The starting design is an antibody Fv, made of a heavy chain (HC) and a light chain (LC) variable domain, bound in a model to Selenoprotein F from Brassicaceae. All structures and effects here come from structure prediction, not measurement, and real binding may differ.

Target sequence: MKCCADDSEDSMSKITYSGAILEVCMRKLVFYPEIVGFIEEEKEKFPSVKVQYIFNSPPKLIMLDEDGEQKETIRIDNWKREHLLQYMREKVKPTSAS

Starting design: VH: QVQLQQPGAELVKPGASVKMSCKASGYTSTDSLVTWVKQRPGQGLEWIGDIFPNNGRTNYNEKFKSKATLTVDTSSSTAYMQLRSLTSEDSAVYYCARLLALYLSLDEVNLYWGQGTSVTVSS VL: DIVLTQSPVSLAVSLGQRATISCRASESLLERDTDFLYWYQQKPGQAPKLLIYRASNLQSGIPARFSGSGSRTDFTLTIHPVEADDVATYYCQQDEDFPLTFGGGTKLEIK

The two are predicted to dock like this:
């Protein structure tokens, strides 16, 4: 079930999450060098983002609210590293310790 | 150097359980997959299952789902496999292996094996 | 389950010659541009040792006389030139689909 956004840029900038789960298949990371680059070089900037390795899971972001409930699931198969990085900067609330 | 330590041998009685360890040393924090493999004397290799220490998730070969239980203790970098209801068919060498996550997708496979635990089930 | 069938079951090769080991999969191991097929060497009393990953890539620290080729369902491990240290059993393994499976093994001996 997908809802059409009225104004995608403004709507995205107004929604933030307390964390995310980046779910991938470990054995098939060879297909996703942009995601590997994010995990290796950028992910530690976002301590509330956790990587989970699930056999045969397509790469996706599961965005979490402050109670840890899933609010949105996004397939990221074709995302560039910079798009993933920008999305995290805009959508994931910084922690007080970060 | 990453090293995996397994006990060398376990002698157990039919019907009992055995829990064997696989302790990692020589690396800092990284995500890994711990895999367990069975090899009966003079036979090939069978995949038992795997576990991700960071979240405790497991995948089991259906053949071993009622036989094996995989767990981890992340504070000691040790993975465990428990085999229950032992029979002579369970007499084998059991290997653990650790696959480090991100190097698998790039230019080499960071795969490290233990030396195996020889389990002998005898009455 | 994906069945891996190795041939021959055993072979004897003279030092300096070529050894060729086949692995045939019951289903294609190709996904996009990658074949999820691996080759291991195992000597008696030792753990398996990875030689080749994703069908044709030589693992770090493995001599260049080992090579892998093939795609989809038909794969080959080639050892050339064969040395005395190569006496072992060789296994193919796939991780394209669950459960992970191994071939039955091929024993290499020196003539």
């Amino acid at each position: 079930m997908k809802c059409c956004a009225d104004d995608s840029e403004d709507s995205m900038s107004k929604i933030t999450y307390s964390g995310a789960i980046l779910e991938v298949c470990m054995r098939k990371l060879v297909f996703y060098p942009e995601i590997v680059g994010f995990i290796e070089e950028e992910k530690e900037k976002f301590p509330s983002v956790k990587v989970q390795y699930i056999f045969n899971s397509p790469p996706k972001l599961i965005m979490l609210d402050e109670d840890g409930e899933q609010k949105e699931t996004i397939r990221i198969d074709n995302w560039k590293r910079e798009h993933l990085l920008q999305y995290m900067r805009e959508k994931v609330k910084p922690t007080s310790a970060s | 150097q990453v090293q995996l330590q397994q006990p060398g041998a376990e002698l157990v009685k039919p019907g009992a359980s055995v829990k064997m360890s696989c302790k990692a040393s020589g690396y800092t924090s990284t995500d890994s997959l711990v895999t367990w493999v069975k090899q009966r004397p003079g036979q090939g290799l069978e995949w038992i299952g795997d576990i991700f220490p960071n979240n405790g998730r497991t995948n089991y070969n259906e053949k071993f789902k009622s036989k094996a239980t995989l767990t981890v203790d992340t504070s000691s970098s040790t993975a465990y496999m428990q085999l229950r209801s032992l029979t002579s068919e369970d007499s084998a060498v059991y290997y653990c292996a650790r696959l480090l996550a991100l190097y698998l997708s790039l230019d080499e496979v960071n795969l490290y094996w233990g030396q195996g635990t020889s389990v002998t089930v005898s009455s | 389950d994906i069945v891996l069938t190795q041939s021959p079951v055993s072979l004897a090769v003279s030092l300096g010659q070529r050894a060729t080991i086949s692995c045939r999969a019951s289903e294609s191991l190709l996904e996009r541009d990658t074949d999820f097929l691996y080759w291991y060497q195992q000597k008696p009393g030792q753990a398996p040792k990875l030689l080749i990953y994703r069908a044709s890539n030589l693992q770090s620290g493995i001599p260049a006389r080992f090579s892998g080729s093939g795609s989809r369902t038909d794969f080959t491990l080639t050892i050339h030139p064969v040395e005395a240290d190569d006496v072992a059993t060789y296994y193919c393994q796939q991780d394209e689909d669950f459960p992970l499976t191994f071939g039955g093994g091929t024993k290499l001996e020196i003539k």

Numbering runs sequentially along each chain, not by an antibody scheme. Binder residues are marked HC or LC, and unmarked residues belong to the target.

The heavy chain loops gather around Met26 and the strand from Val51 to Ile54. The light chain covers the helical stretch from Arg27 to Phe31, along with Tyr32 and Phe55. Each round edits the best design so far, called the template, and is compared with it.

## Round 1

Q: What do HC Leu100→Ile, LC Arg32→Asn and LC Arg54→Tyr do together?

A: Predicted affinity falls. LC Arg32, in CDR-L1, lies against Phe31 and hydrogen bonds to Tyr32, whereas the shorter asparagine reaches only Phe31, a plausible cost. LC Tyr54 keeps the Val30 contact, and HC Ile100 merely grazes Met26.

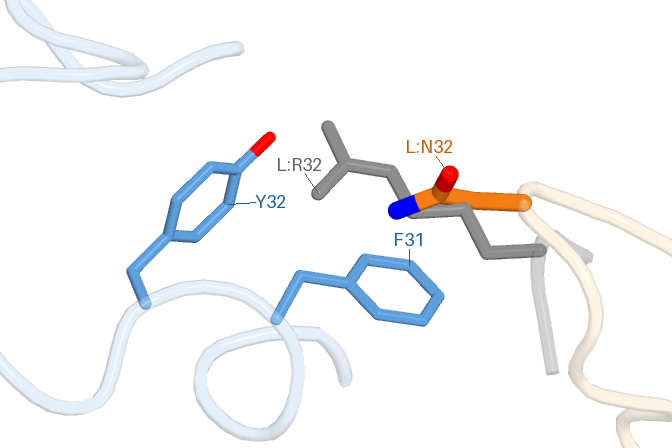
LC Arg32→Asn near Phe31 and Tyr32, with the old side chain gray, the new one orange and target residues blue. In every panel, a dashed line is a polar contact in that particular model; the discussion ignores those that don't recur across predictions.

## Round 2

Q: How do HC Asn54→Thr, HC Leu100→Tyr and LC Phe36→Val fare?

A: They are predicted to be neutral, so the template stays. HC position 54 loses its hydrogen bond to the Val51 backbone, HC Tyr100 finds no lasting partner, and LC Val36 still meets Phe31. LC Arg32 trades its Tyr32 bond for bonds to the Phe31 and Asp77 backbones.

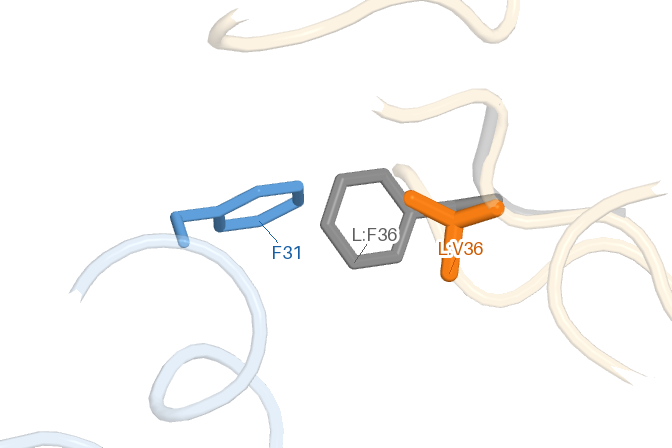
LC Phe36→Val beside Phe31, with the old binder overlaid on the new pose.

## Round 3

Q: What follows from HC Asn59→Ile, HC Leu102→Lys and LC Phe36→Gln?

A: The modelled interaction gets weaker. HC Ile59 gains packing on Phe55, but HC Lys102 in CDR-H3 gives up leucine's light touches on Leu29, Val36, Ile39 and Tyr53, only brushing Glu40. LC Gln36 sets an amide against Phe31. Polar groups may suit these greasy surfaces poorly.

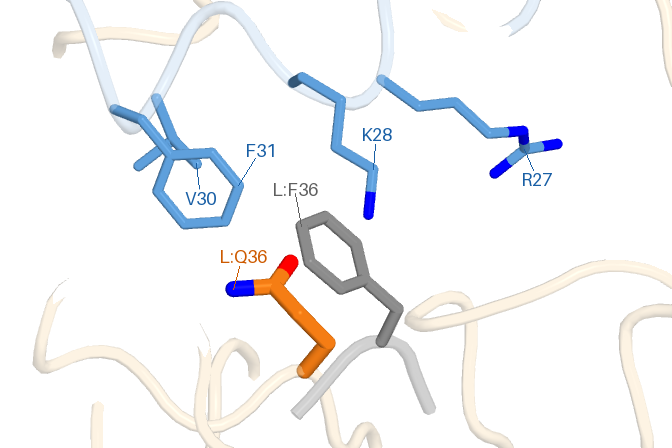
LC Phe36→Gln among Arg27, Lys28, Val30 and Phe31.

## Round 4

Q: What about HC Leu100→Tyr, HC Leu106→Phe and LC Leu100→Gly?

A: The set is expected to hurt. None of these CDR3 positions holds a steady target contact before or after, so the contacts do not explain the result.

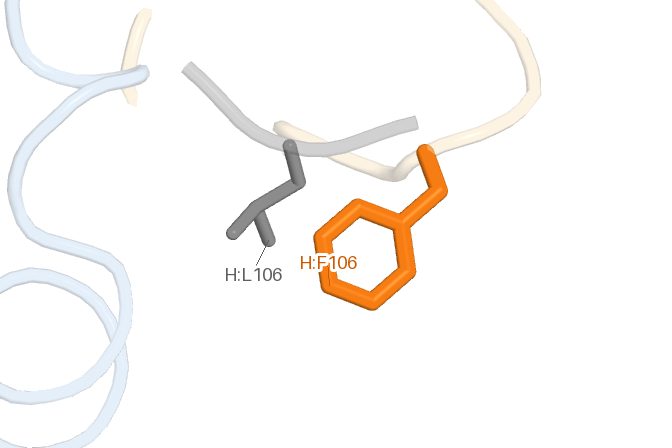
HC Leu106→Phe, with the old binder overlaid on the new pose and no target residue near enough to draw.

## Round 5

Q: How does the template respond to HC Asp31→Tyr, HC Asp50→Gln and HC Leu106→Phe?

A: The change is computed to be unfavorable. HC Tyr31 extends the CDR-H1 contact from Tyr53 to Ile39 and Val51, and HC Phe106 reaches Leu29, Val30, Pro33 and Val36. HC position 50 stays out of steady contact, while HC Leu99 leaves Met26. Added packing evidently guarantees nothing.

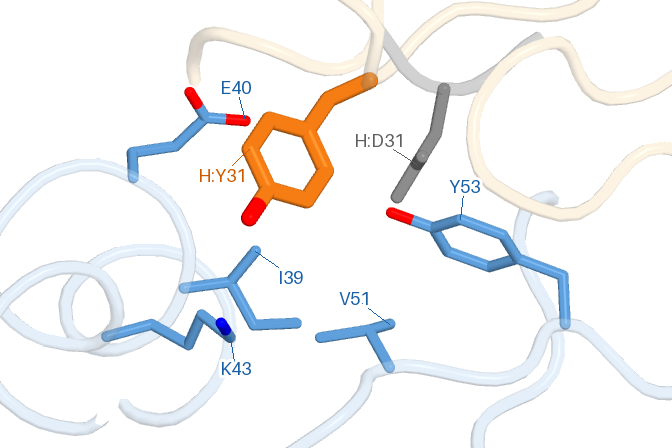
HC Asp31→Tyr with Ile39, Glu40, Lys43, Val51 and Tyr53.

## Round 6

Q: What happens with HC Leu106→Phe, LC Asp95→Ser and LC Asp97→Glu?

A: Predicted affinity holds about level, and nothing is kept. HC Phe106 gains Val30 and Pro33, while LC Ser95 in CDR-L3 loosens the contact with Arg27, so gain and loss may cancel. LC Glu97 only skims Phe55.

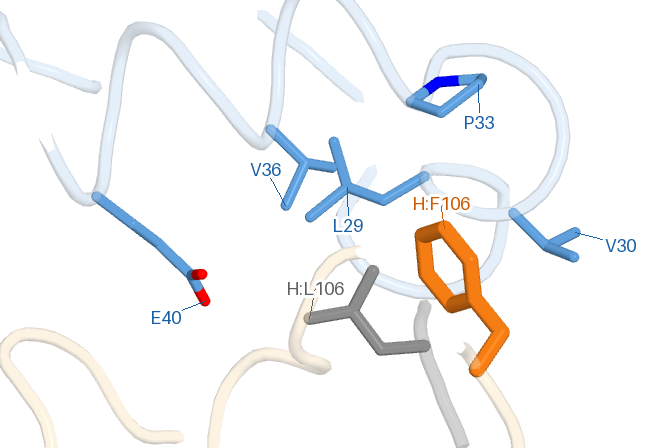
HC Leu106→Phe near Leu29, Val30, Pro33, Val36 and Glu40.

## Round 7

Q: What is the effect of HC Leu33→Phe and HC Ala101→Phe?

A: The pair is predicted to be neutral and is set aside. Both rings rest on Met26. HC Phe33 adds Tyr53, and HC Phe101 exchanges Tyr53 for Leu29. Meanwhile HC Asp31 and HC Leu99 lose their packing, suggesting that the extra bulk mostly redistributes contact.

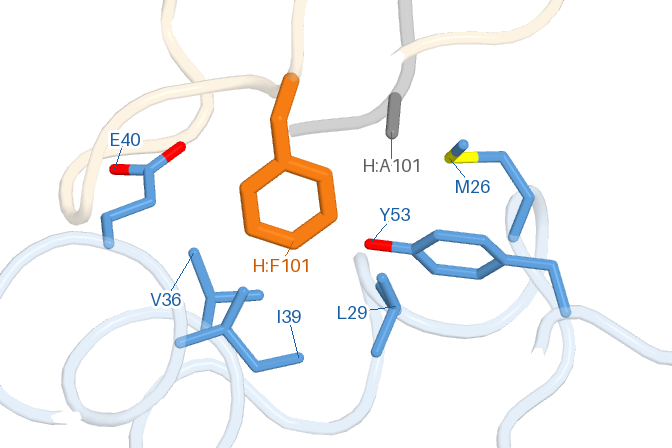
HC Ala101→Phe among Met26, Leu29, Val36, Ile39, Glu40 and Tyr53.

## Round 8

Q: How do HC Leu104→Ser and LC Asp97→Glu turn out?

A: Predicted affinity rises, and both edits enter the template. HC Leu104 only grazed Met26, whereas the serine bonds through its backbone to Glu40. LC Glu97 remains peripheral, but LC Glu31 and LC Glu96 now form salt bridges with Arg27, and LC Phe36 packs against it. A better seating of CDR-H3 and these charge pairs may both contribute.

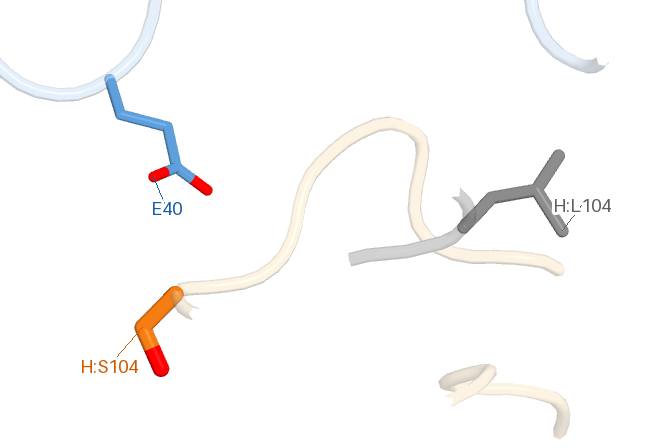
HC Leu104→Ser beside Glu40, with the old binder overlaid on the new pose.

## Round 9

Q: What comes of HC Leu102→Thr and LC Asp95→Ala?

A: The modelled interaction gets much weaker. In the template, HC Leu102 nestles against Val36, Ile39 and Glu40, but the shorter, more polar threonine scarcely reaches Glu40. LC Ala95 still touches Arg27, though its backbone hydrogen bond is gone. Either loss could matter.

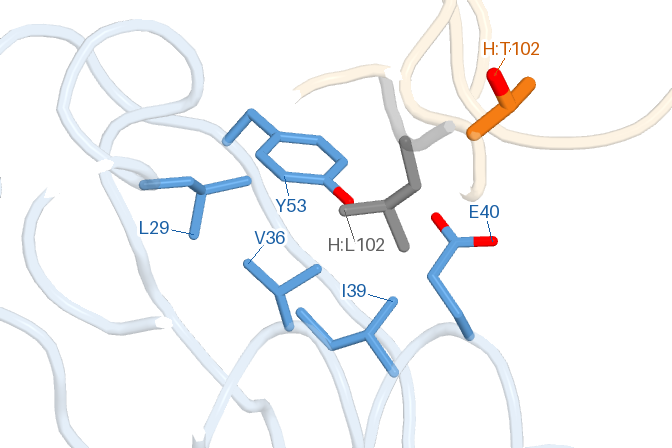
HC Leu102→Thr facing Leu29, Val36, Ile39, Glu40 and Tyr53.

## Round 10

Q: What do HC Arg57→Gln and LC Asp95→Trp bring?

A: Little changes in predicted affinity, so neither is adopted. HC Gln57 in CDR-H2 loosens arginine's hold on Ile54. LC Trp95 keeps the backbone bond to Arg27 and adds packing on Met26, which suggests that this position does not need a negative charge.

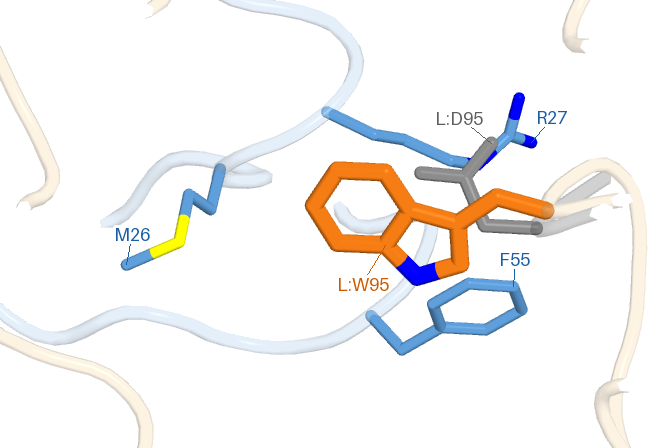
LC Asp95→Trp with Met26, Arg27 and Phe55.

## Round 11

Q: How do HC Arg57→Lys and LC Glu96→Leu compare with the template?

A: They are predicted to be deleterious. HC Lys57 preserves the Ile54 contact, but LC Leu96 loses both the salt bridge and the backbone bond to Arg27. LC Glu31, LC Phe36 and LC Asp95 also lose interactions with that arginine. A new bridge from HC Asp50 apparently cannot compensate.

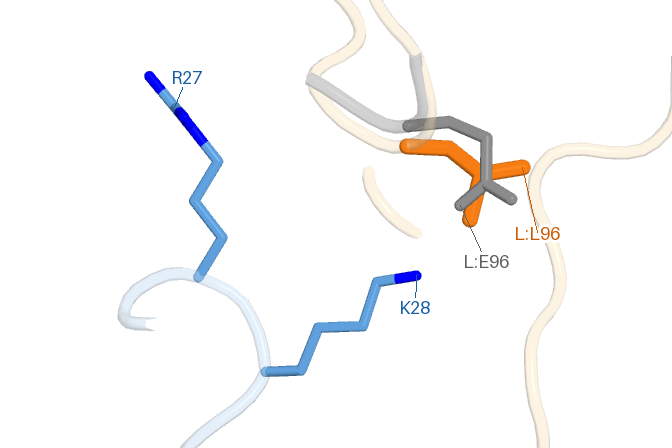
LC Glu96→Leu near Arg27 and Lys28.

## Round 12

Q: What results from HC Leu102→Gln and LC Phe36→Glu?

A: Predicted affinity falls sharply. The model cannot place this variant reliably, so its contacts are unknown. HC Leu102 had covered Val36, Ile39 and Glu40, and LC Phe36 had lain against Arg27 and Phe31. Making both polar probably removes two hydrophobic supports.

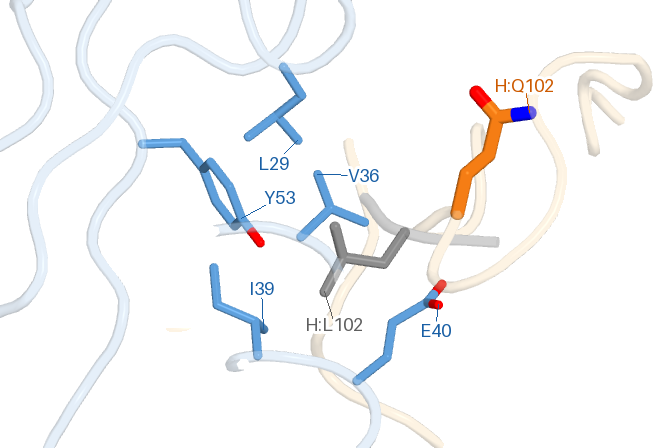
HC Leu102→Gln, overlaid on the earlier design's pose, with Leu29, Val36, Ile39, Glu40 and Tyr53.

## Round 13

Q: What do HC Phe52→Tyr, HC Leu106→Val and LC Phe98→Ser do?

A: They are expected to hurt badly. HC Tyr52 stays on Tyr53, but HC Val106 falls short of Val30 and Pro33, which leucine reaches in this template. LC Ser98 still meets Phe55, with far less nonpolar surface to offer. Several light chain interactions with Arg27 also disappear.

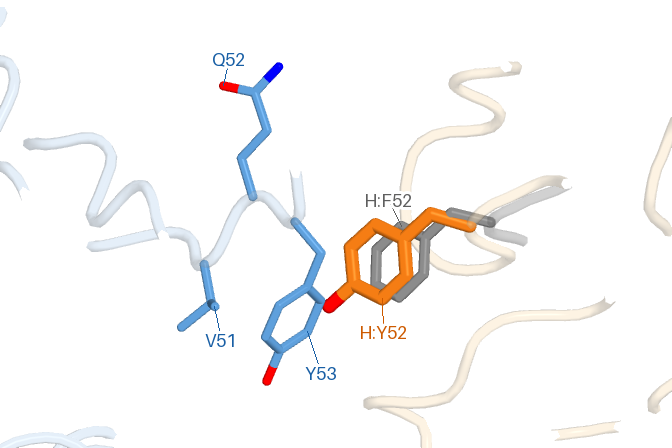
HC Phe52→Tyr beside Val51, Gln52 and Tyr53.

## Round 14

Q: Where do HC Phe52→Val, HC Ala101→Trp and LC Asp33→Tyr lead?

A: The combination is computed to be unfavorable. HC Val52 touches Tyr53 and Phe55, HC Trp101 moves from Tyr53 to Met26 and Leu29, and LC Tyr33 loses a faint touch on Phe31. The pose shifts, perhaps to accommodate tryptophan, and LC Glu31 and LC Phe36 let go of Arg27.

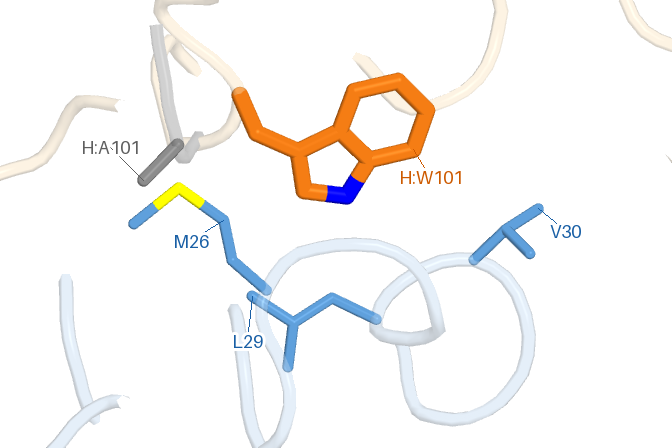
HC Ala101→Trp near Met26, Leu29 and Val30, with the old binder overlaid on the new pose.

## Round 15

Q: What about HC Tyr103→Leu, HC Ser104→Tyr and LC Asp95→Lys?

A: The modelled interaction is about as strong as before, and the template stands. Both heavy chain positions keep their backbone bonds to Glu40, with HC Tyr104 adding Val36. LC Lys95 loses packing on Arg27 but retains its backbone bond. Reliance on main-chain atoms may explain this tolerance.

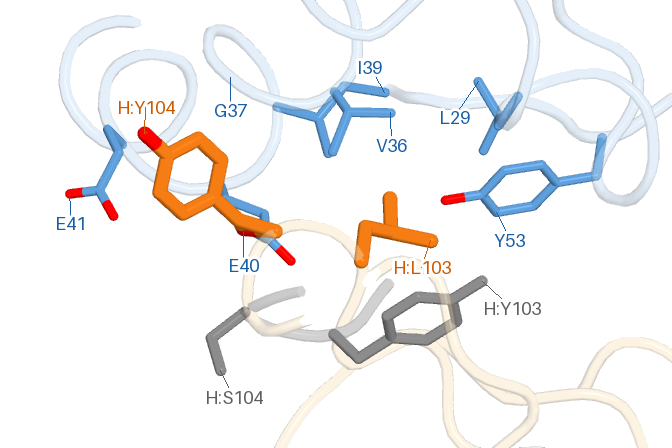
HC Tyr103→Leu and HC Ser104→Tyr near Leu29, Val36, Gly37, Ile39, Glu40, Glu41 and Tyr53.

## Round 16

Q: How do HC Leu106→Val and LC Arg32→Val fare?

A: Predicted affinity drops. HC Val106 again misses Val30 and Pro33, and LC Val32 keeps Phe31 but has no side-chain group to bond with Tyr32. Both shortenings echo earlier rounds, though neither is tested alone.

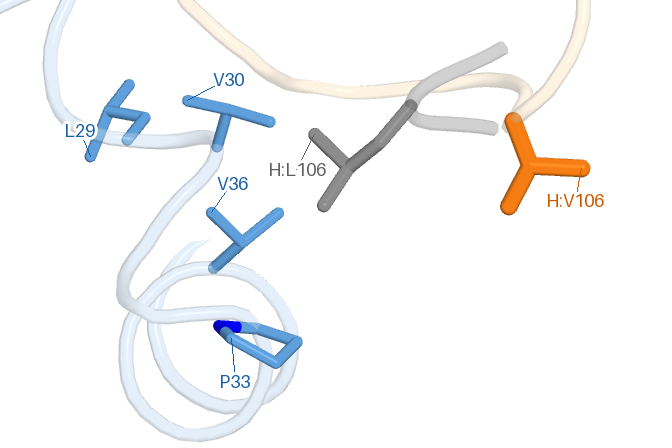
HC Leu106→Val opposite Leu29, Val30, Pro33 and Val36.

## Round 17

Q: What follows from HC Phe52→Tyr, HC Tyr103→Ser and LC Phe98→Leu?

A: The set is predicted to be beneficial, and all three edits are carried forward. HC Tyr52 packs on Met26 as well as Tyr53, HC Ser103 keeps the backbone bond to Glu40, and LC Leu98 maintains a hydrophobic contact with Phe55. Nearby, HC Asp31 bonds to Tyr53 and HC Asn54 to the Val51 backbone. HC Tyr52 also appeared in round 13, so it cannot simply take the credit.

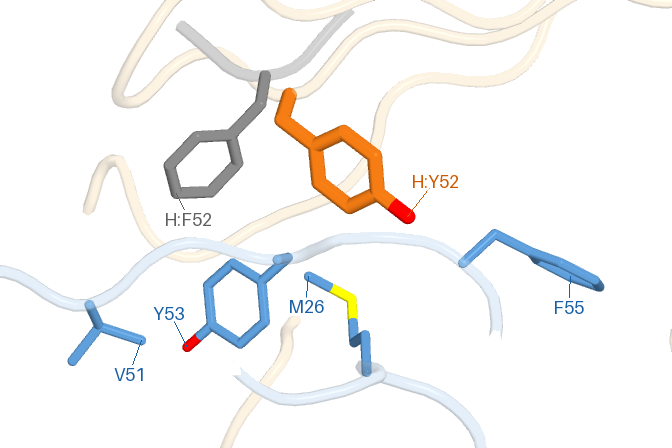
HC Phe52→Tyr with Met26, Val51, Tyr53 and Phe55.

## The overall picture

The best design comes from round 17 and carries HC Phe52→Tyr, HC Tyr103→Ser, HC Leu104→Ser, LC Asp97→Glu and LC Phe98→Leu. Its predicted binding is far better than the starting design's, and its interface is modelled with confidence.

Final design: VH: QVQLQQPGAELVKPGASVKMSCKASGYTSTDSLVTWVKQRPGQGLEWIGDIYPNNGRTNYNEKFKSKATLTVDTSSSTAYMQLRSLTSEDSAVYYCARLLALSSSLDEVNLYWGQGTSVTVSS VL: DIVLTQSPVSLAVSLGQRATISCRASESLLERDTDFLYWYQQKPGQAPKLLIYRASNLQSGIPARFSGSGSRTDFTLTIHPVEADDVATYYCQQDEELPLTFGGGTKLEIK

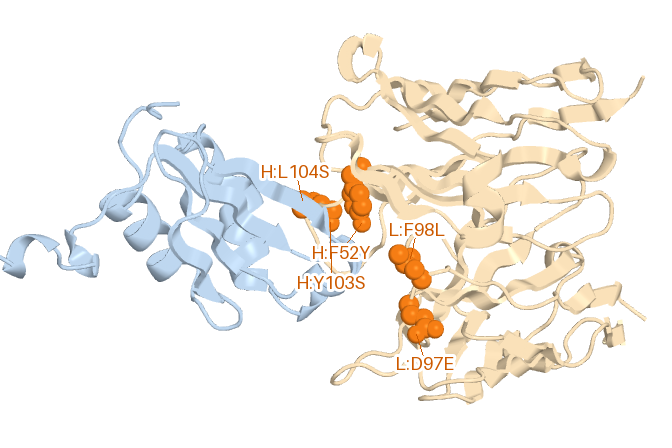
The final complex, with the target pale blue, the binder pale orange and side chains that differ from the start as orange spheres.

Because edits always came in groups, the preferences at individual positions are inferences. The predictions favor hydrophobic cover over the target's exposed nonpolar residues: HC Leu102 on Val36 and Ile39, an aromatic ring at HC position 52 on Met26 and Tyr53, LC Phe36 against Phe31, and leucine or phenylalanine at LC position 98 on Phe55.

Among polar contacts, they favor an acidic LC Glu96 paired with Arg27, a long LC Arg32 reaching Tyr32, and a CDR-H3 backbone that bonds to Glu40. HC positions 103 and 104 and LC position 95 accept varied side chains, apparently because their hydrogen bonds use the main chain.

The predictions argue against polar replacements for HC Leu102 or LC Phe36, shortening HC Leu106 or LC Arg32, disturbing the contacts around Arg27, and adding bulk merely to touch more of the target.